# Nanobody variants against a Gemmatimonadota four helix bundle protein

The target is a four helix bundle protein from unclassified Gemmatimonadota.

Target sequence: MVLRASAGSLLVHDIASSIATDVIGQVRTFGSSERFTLGDQLIRAAVSVPANIAEGCGRGTITDFRRFLLYARGSAQEVLSLLQVARRSRLGRREAIVALENRTALVLKMIVRLYDHPPPDR

Starting nanobody, numbered sequentially: QWQLVESGGGLVQAGGSLRLSCTASGFTFSPYSMGWYRQTAGNEREWVAFILPSGSTFYADSVKGRFTISRDNAKNTVYLQMNSLKPEDTAVYYCAAFDTQRKRDIHWGQGTPVTVSS

Computed backbone of the complex, before any changes:
Amino acid sequence: MVLRASAGSLLVHDIASSIATDVIGQVRTFGSSERFTLGDQLIRAAVSVPANIAEGCGRGTITDFRRFLLYARGSAQEVLSLLQVARRSRLGRREAIVALENRTALVLKMIVRLYDHPPPDR
Amino acid sequence: QWQLVESGGGLVQAGGSLRLSCTASGFTFSPYSMGWYRQTAGNEREWVAFILPSGSTFYADSVKGRFTISRDNAKNTVYLQMNSLKPEDTAVYYCAAFDTQRKRDIHWGQGTPVTVSS
């Protein structure tokens, strides 16, 4: 699977992992009550995106690959929603949160493209 | 029955090292993201490190460069190598498994205490 993965599928995992790293950085700036509530939830959603992409790449069928892409999409939608809550609540640095929203929206589009055009089944 | 069991905690001098282990029984943990949390008395649990099924790792700033999380899926075990320990690392350390597909289910171990003396 990994050796047959398209450059797009490897790229989306890298971008999702980078988003997770940067989310962690922003949550550090939250006040302590928000960090352990909204912040913890945001971090878990953000790490779930690349986790589900990686799980799909480890599966032997296109059907399973697509199922995990749908899980990754759900996690990415949650990240976007929680980033919007953070932005409206003035948590984190505003420019960084907006950039994360935009990058998460890009990951959503990339997941849909992979779903529609999966790499060949073995 | 589904369980996570931590081991490897104890008393160590500042600057020393410990290796924590967490073994899953009753389920195969390979599709789960695994993490370590820690809790000092009177405080909420704080996140320390995550490792994804892919092997990608994430660390809290307070431990980055000193702690290393790893996993051995064949043994259903996750590890936390803790180097250059400081008194502020004193806590009960909890292993956690969470279902990345649902994100809401967190499975906790019972905890292993770590004390770092100055």
């Amino acid at each position: 699977m990994v050796l047959r993965a398209s450059a797009g599928s490897l790229l989306v995992h890298d971008i999702a992992s980078s988003i997770a790293t940067d989310v962690i950085g922003q949550v550090r700036t939250f006040g302590s009550s928000e960090r352990f509530t909204l912040g913890d939830q945001l971090i878990r959603a953000a790490v779930s995106v690349p986790a589900n992409i990686a799980e799909g790449c480890g599966r032997g069928t296109i059907t399973d690959f697509r199922r995990f892409l749908l899980y990754a999409r759900g996690s990415a939608q949650e990240v976007l929603s929680l980033l919007q809550v953070a932005r409206r609540s003035r948590l984190g640095r505003r420019e960084a949160i907006v950039a994360l929203e935009n990058r998460t929206a890009l990951v959503l589009k990339m997941i849909v493209r992979l779903y529609d055009h999966p790499p060949p089944d073995r | 029955q589904w369980q996570l069991v931590e081991s490897g905690g104890g008393l160590v001098q500042a600057g020393g090292s410990l290796r924590l282990s967490c073994t899953a029984s009753g389920f195969t943990f390979s599709p789960y993201s695994m993490g370590w949390y820690r809790q000092t008395a009177g405080n909420e649990r704080e996140w320390v490190a995550f490792i994804l099924p892919s092997g990608s790792t994430f660390y809290a700033d307070s431990v980055k460069g000193r702690f290393t999380i790893s996993r051995d899926n064949a043994k259903n075990t996750v590890y936390l190598q803790m180097n250059s320990l400081k008194p502020e690392d004193t806590a009960v350390y909890y292993c956690a498994a969470f279902d990345t597909q649902r994100k809401r289910d967190i499975h906790w171990g019972q905890g292993t205490p770590v004390t770092v003396s100055s």

All structures and outcomes here come from computation, and none has been measured.

## Candidate 1: F58V

Binder F58, in CDR2, rests against target A20, I24 and V47. With valine there, the candidate ranks worse than the start, which remains the running best. No reliable complex emerges, but valine is probably too short to span this hydrophobic patch.

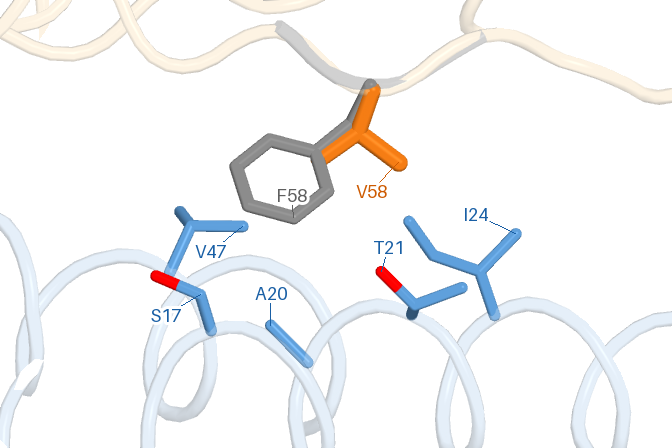
F58V laid onto the earlier pose near target A20, I24 and V47, with the old side chain gray, the new one orange and target residues blue. Each close-up shows one of several predicted models, with close polar atoms joined by dashes; a bond that most other predictions lack is treated as absent in the text.

## Candidate 2: F58S

Serine replaces the same ring over target A20, I24 and V47. Computed binding goes down, and the binder's placement is uncertain. A small hydroxyl side chain would leave these nonpolar residues largely uncovered.

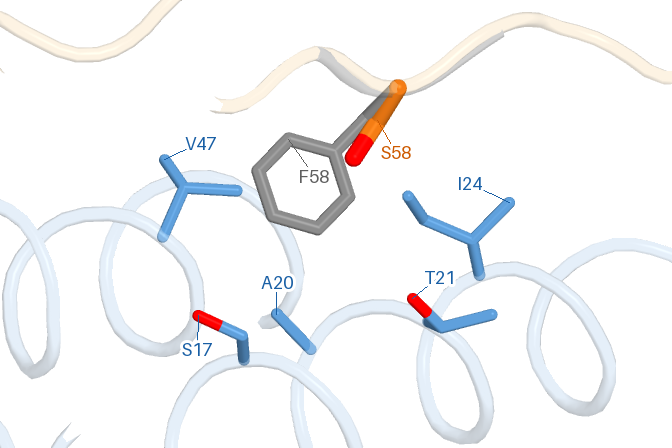
F58S on the earlier pose, beside target A20, I24 and V47.

## Candidate 3: S54G

Binder S54, in CDR2, only grazes target A54 and becomes glycine. The result is a predicted loss, without a dependable pose. So faint a contact does not explain it, though glycine may loosen the loop.

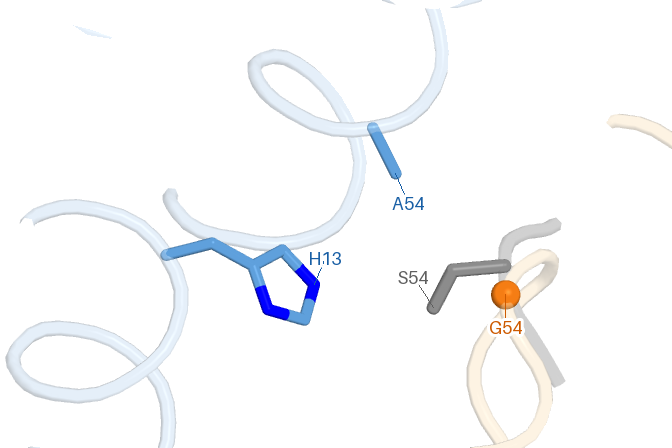
S54G with target H13 and A54.

## Candidate 4: F98Y + I106Y

Tyrosines replace two CDR3 residues: F98, which touches target V47, and I106, which lies against target R44. The pair ranks worse and cannot be placed reliably. Added polarity or bulk may be responsible, at either position.

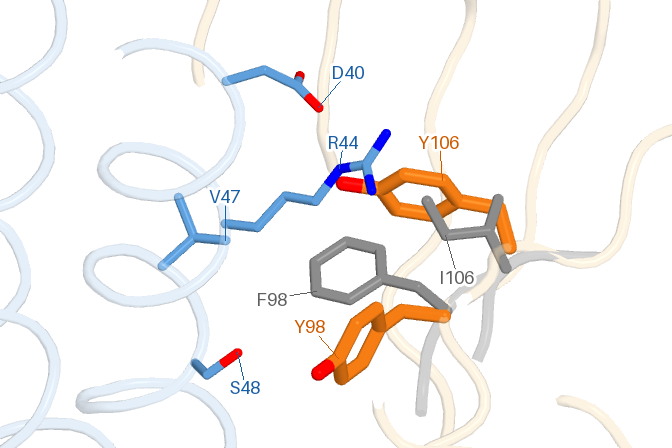
F98Y + I106Y on the earlier pose, near target D40, R44, V47 and S48.

## Candidate 5: S33E + F50L

In CDR1, S33 brushes target A51 and becomes glutamate; in CDR2, F50 covers target I43 and V47 and becomes leucine. Computed binding drops, leaving no trustworthy pose. A charge beside nonpolar surface and the loss of an aromatic ring are both plausible causes.

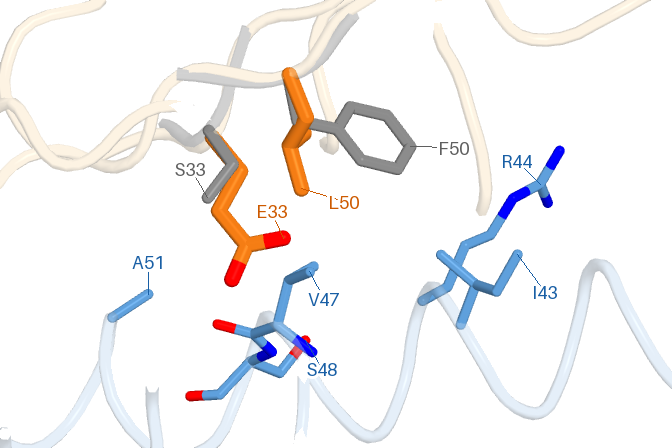
S33E + F50L on the earlier pose, near target I43, V47 and A51.

## Candidate 6: F58M

Methionine takes the place of binder F58 against target A20, I24 and V47. This is a predicted loss, with the complex unresolved. Hydrophobicity alone seems insufficient, perhaps because a flexible chain lacks the ring's broad, rigid face.

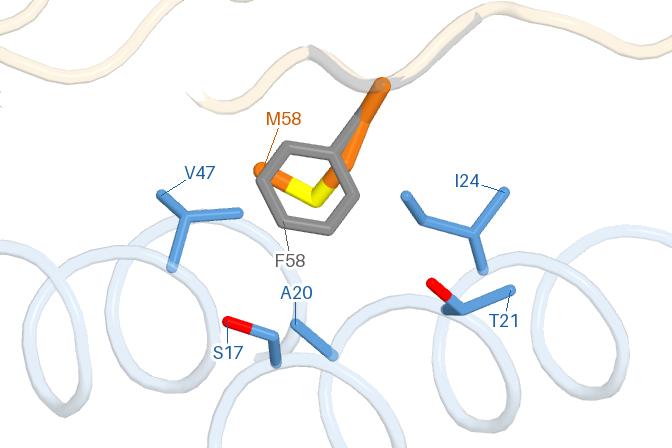
F58M on the earlier pose, beside target A20, I24 and V47.

## Candidate 7: K103E

Binder K103, in CDR3, touches target A45 and S75 and forms a salt bridge with target E78. Reversing its charge with glutamate ranks worse. The new contacts are uncertain, but repulsion from E78 is a likely reason.

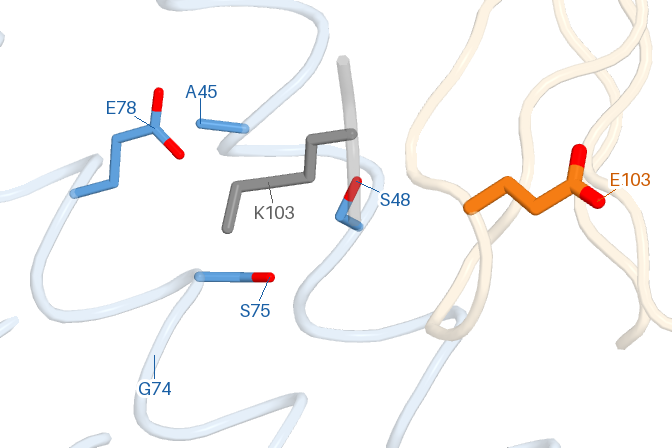
K103E on the earlier pose, near target A45, S75 and E78.

## Candidate 8: F58Q

Glutamine stands in for binder F58 over target A20, I24 and V47. Computed binding falls, and no firm pose results. A polar amide probably suits this patch poorly, and phenylalanine now outranks small, flexible and polar replacements alike.

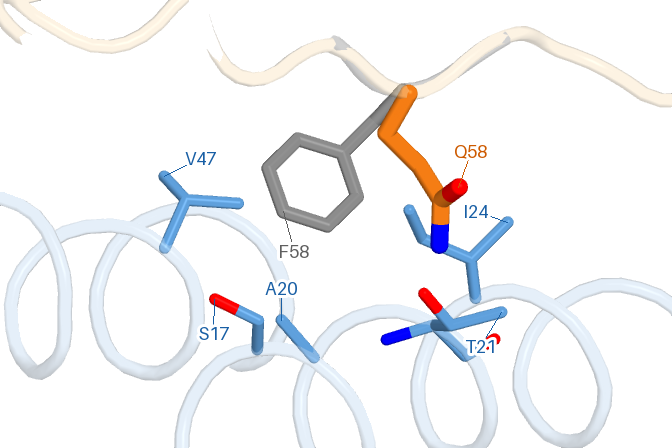
F58Q on the earlier pose, beside target A20, I24 and V47.

## Candidate 9: F98R + Q101R

Two CDR3 residues become arginine: F98, against target V47, and Q101, against target F68 and Y71. The candidate ranks worse, so the start is still the running best. There is no reliable pose, but binder R98 would bring a charge near target V47 and the positive R44, which may be the cost.

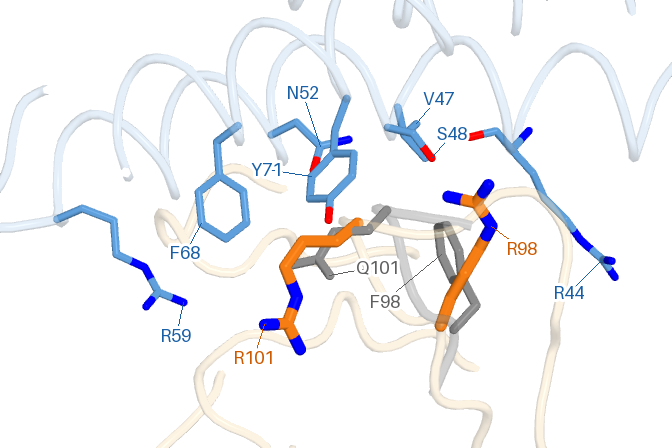
F98R + Q101R on the earlier pose, near target R44, V47, F68 and Y71.

## Candidate 10: Q101R + K103P

Binder Q101, on target F68 and Y71, becomes arginine, while K103, the salt bridge partner of target E78, becomes proline. Together they give a predicted gain, and both enter the running best.

R101 keeps both aromatic neighbours. P103 gives up the salt bridge, but sits against target R44 and S48 and makes a backbone hydrogen bond to R44. Elsewhere, binder Y37, W47 and F50 pick up target D40, I43 and R44 respectively, while binder L52 leaves target P50. Proline may stiffen CDR3, and arginine may add cation–π attraction, though neither change is isolated. The gain also casts suspicion on F98R in candidate 9.

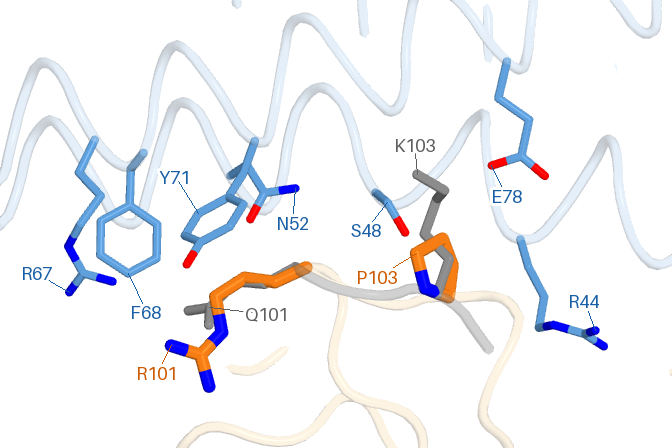
Q101R + K103P with target R44, S48, F68, Y71 and E78.

## Candidate 11: R101W

Tryptophan replaces binder R101 against target F68 and Y71. The predicted loss is large, and the model settles on no clear complex. The bulky, neutral indole may not fit where a flexible cation does.

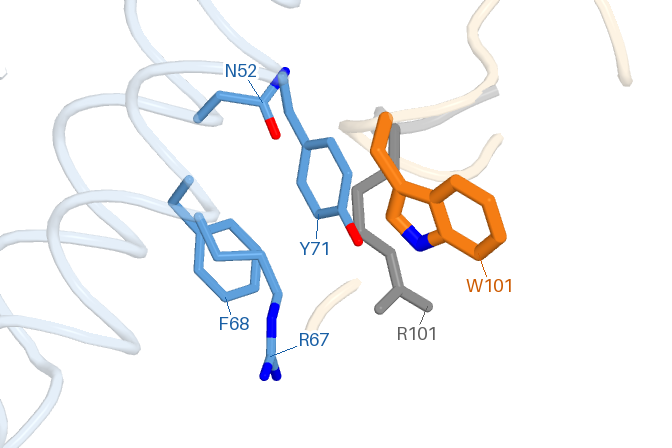
R101W with target N52, R67, F68 and Y71.

## Candidate 12: R101E

The same arginine, lying on target F68 and Y71, becomes glutamate. This ranks far worse than the running best. E101 touches and hydrogen bonds to Y71 but loses F68; binder T100 also leaves target S48, while binder L52 regains target P50. Aromatic faces probably favor a long cation over a shorter anion.

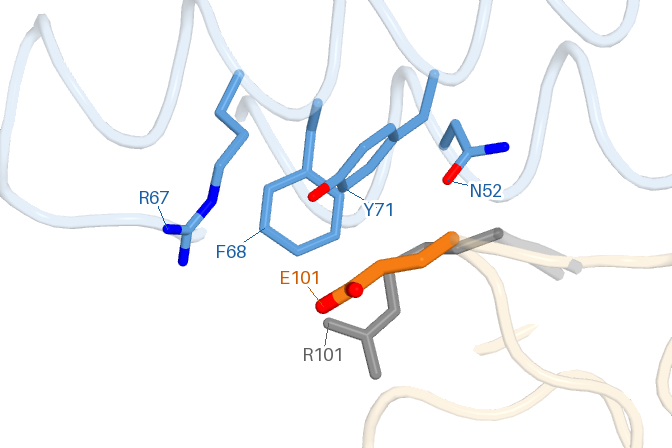
R101E with target N52, R67, F68 and Y71.

## Candidate 13: T100P

Binder T100, in CDR3, touches target S48 and A51 and hydrogen bonds to target N52 through both backbone and side chain. With proline there, computed binding goes up sharply, and the change is carried forward. P100 keeps these contacts except the side-chain hydrogen bond. The contacts therefore do not explain the gain; proline may hold the loop in its bound shape.

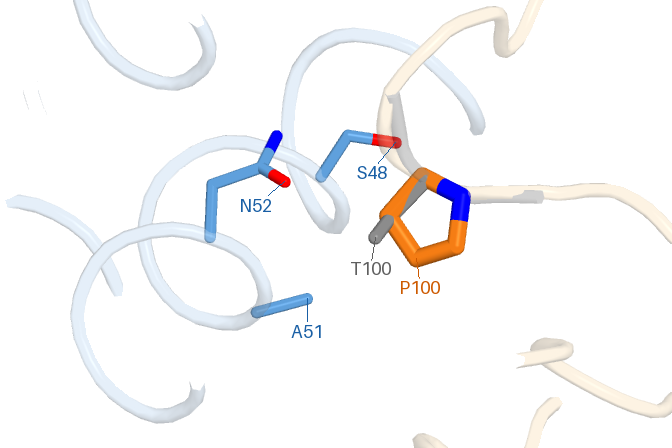
T100P with target S48, A51 and N52.

## Candidate 14: F98W

Binder F98, now against both target R44 and V47, is enlarged to tryptophan. A large predicted loss follows. W98 keeps R44 but loses V47, and binder F50 loses its contact with target R44. The bigger ring seems to disturb a closely fitted cluster.

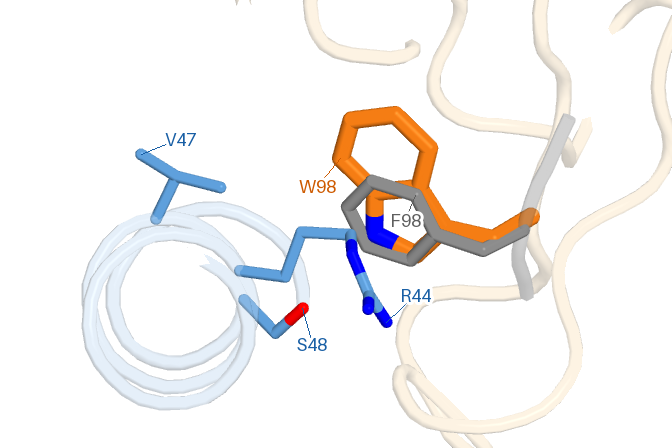
F98W with target R44, V47 and S48.

## Candidate 15: P31R

Binder P31, in CDR1, has no lasting contact with the target and becomes arginine. The candidate ranks better and becomes the running best. R31 forms a salt bridge with target E55, which apparently outweighs the nearby positive charge of target R59.

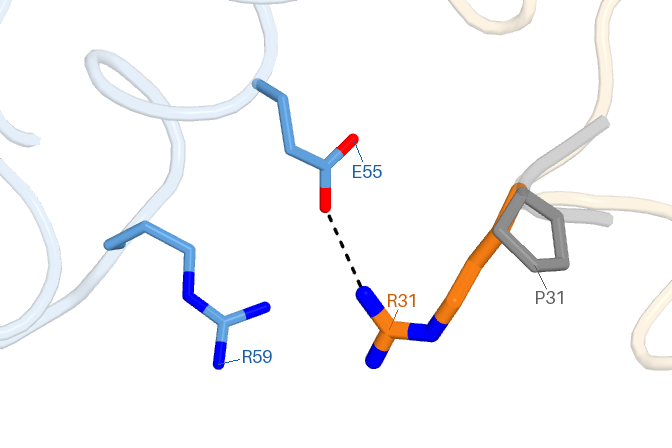
P31R with target E55 and R59.

## Candidate 16: P103T + I106D

Binder P103 touches target R44, A45 and S48, with a backbone hydrogen bond to R44, and binder I106 also leans on R44. They become threonine and aspartate. Computed binding goes down steeply. T103 trades its contacts for a hydrogen bond to target E78, while D106 stays against R44 and adds a salt bridge. These polar links probably cannot replace proline's fit and rigidity, although either change could be responsible.

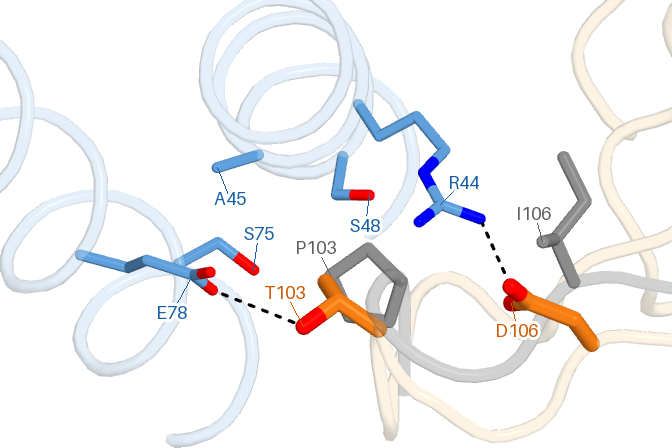
P103T + I106D with target R44, A45, S48 and E78.

## Candidate 17: P100L + R101I

Leucine replaces binder P100, which contacts target S48, A51 and N52, and isoleucine replaces R101 on target F68 and Y71. The pair ranks far worse. L100 loses S48 but keeps A51 and the backbone bond to N52, and I101 reaches only Y71. In the framework, E46 takes over from R45 against target F36. A looser loop and a shorter, neutral side chain at 101 may both contribute.

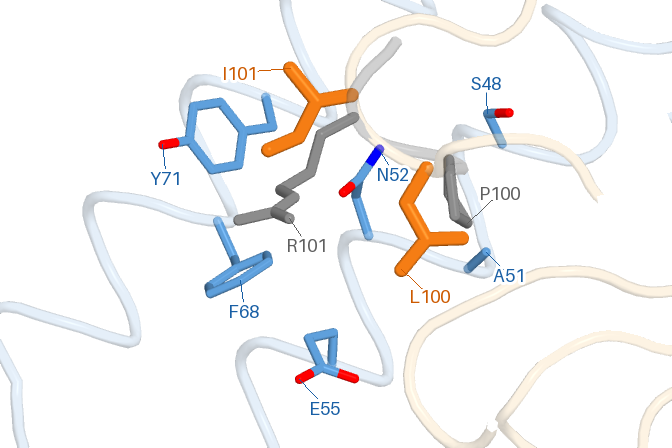
P100L + R101I with target S48, A51, N52, F68 and Y71.

## P31R + T100P + Q101R + K103P

The overall best is candidate 15, which carries these four changes. It ranks far better than the start, and its interface is predicted with confidence.

Final sequence: QWQLVESGGGLVQAGGSLRLSCTASGFTFSRYSMGWYRQTAGNEREWVAFILPSGSTFYADSVKGRFTISRDNAKNTVYLQMNSLKPEDTAVYYCAAFDPRRPRDIHWGQGTPVTVSS

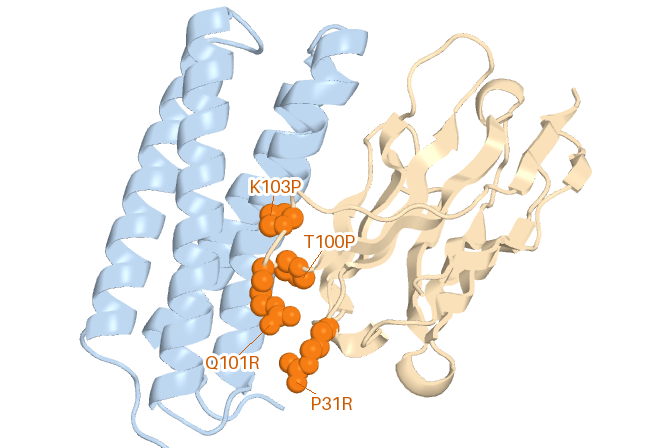
The final complex, with the target pale blue, the binder pale orange and side chains that differ from the start as orange spheres.

## What this target wants from a binder

The predictions favor hydrophobic cover for target A20, I24, I43, V47 and A51, supplied by binder W47, F50, L52, F58 and F98. Phenylalanine is preferred at 58 and 98, where single changes test it directly.

In CDR3, they favor prolines at 100 and 103, whose backbones hydrogen bond to target N52 and R44, and arginine at 101 against target F68 and Y71. Binder I106 also rests on target R44, though it is never changed alone.

Polar contacts complete the modelled interface. Binder R31, D61 and R104 form salt bridges with target E55, R28 and E78 respectively, and binder Y37 hydrogen bonds to target D40. Framework E44 and R45 lie against target F36. Of these binder positions, only 31 is varied.

The predictions disfavor nonaromatic replacements at binder position 58, glycine at 54, tryptophan at 98 or 101, and glutamate at 101 or 103. They also disfavor trading close side-chain fit for an extra hydrogen bond or salt bridge.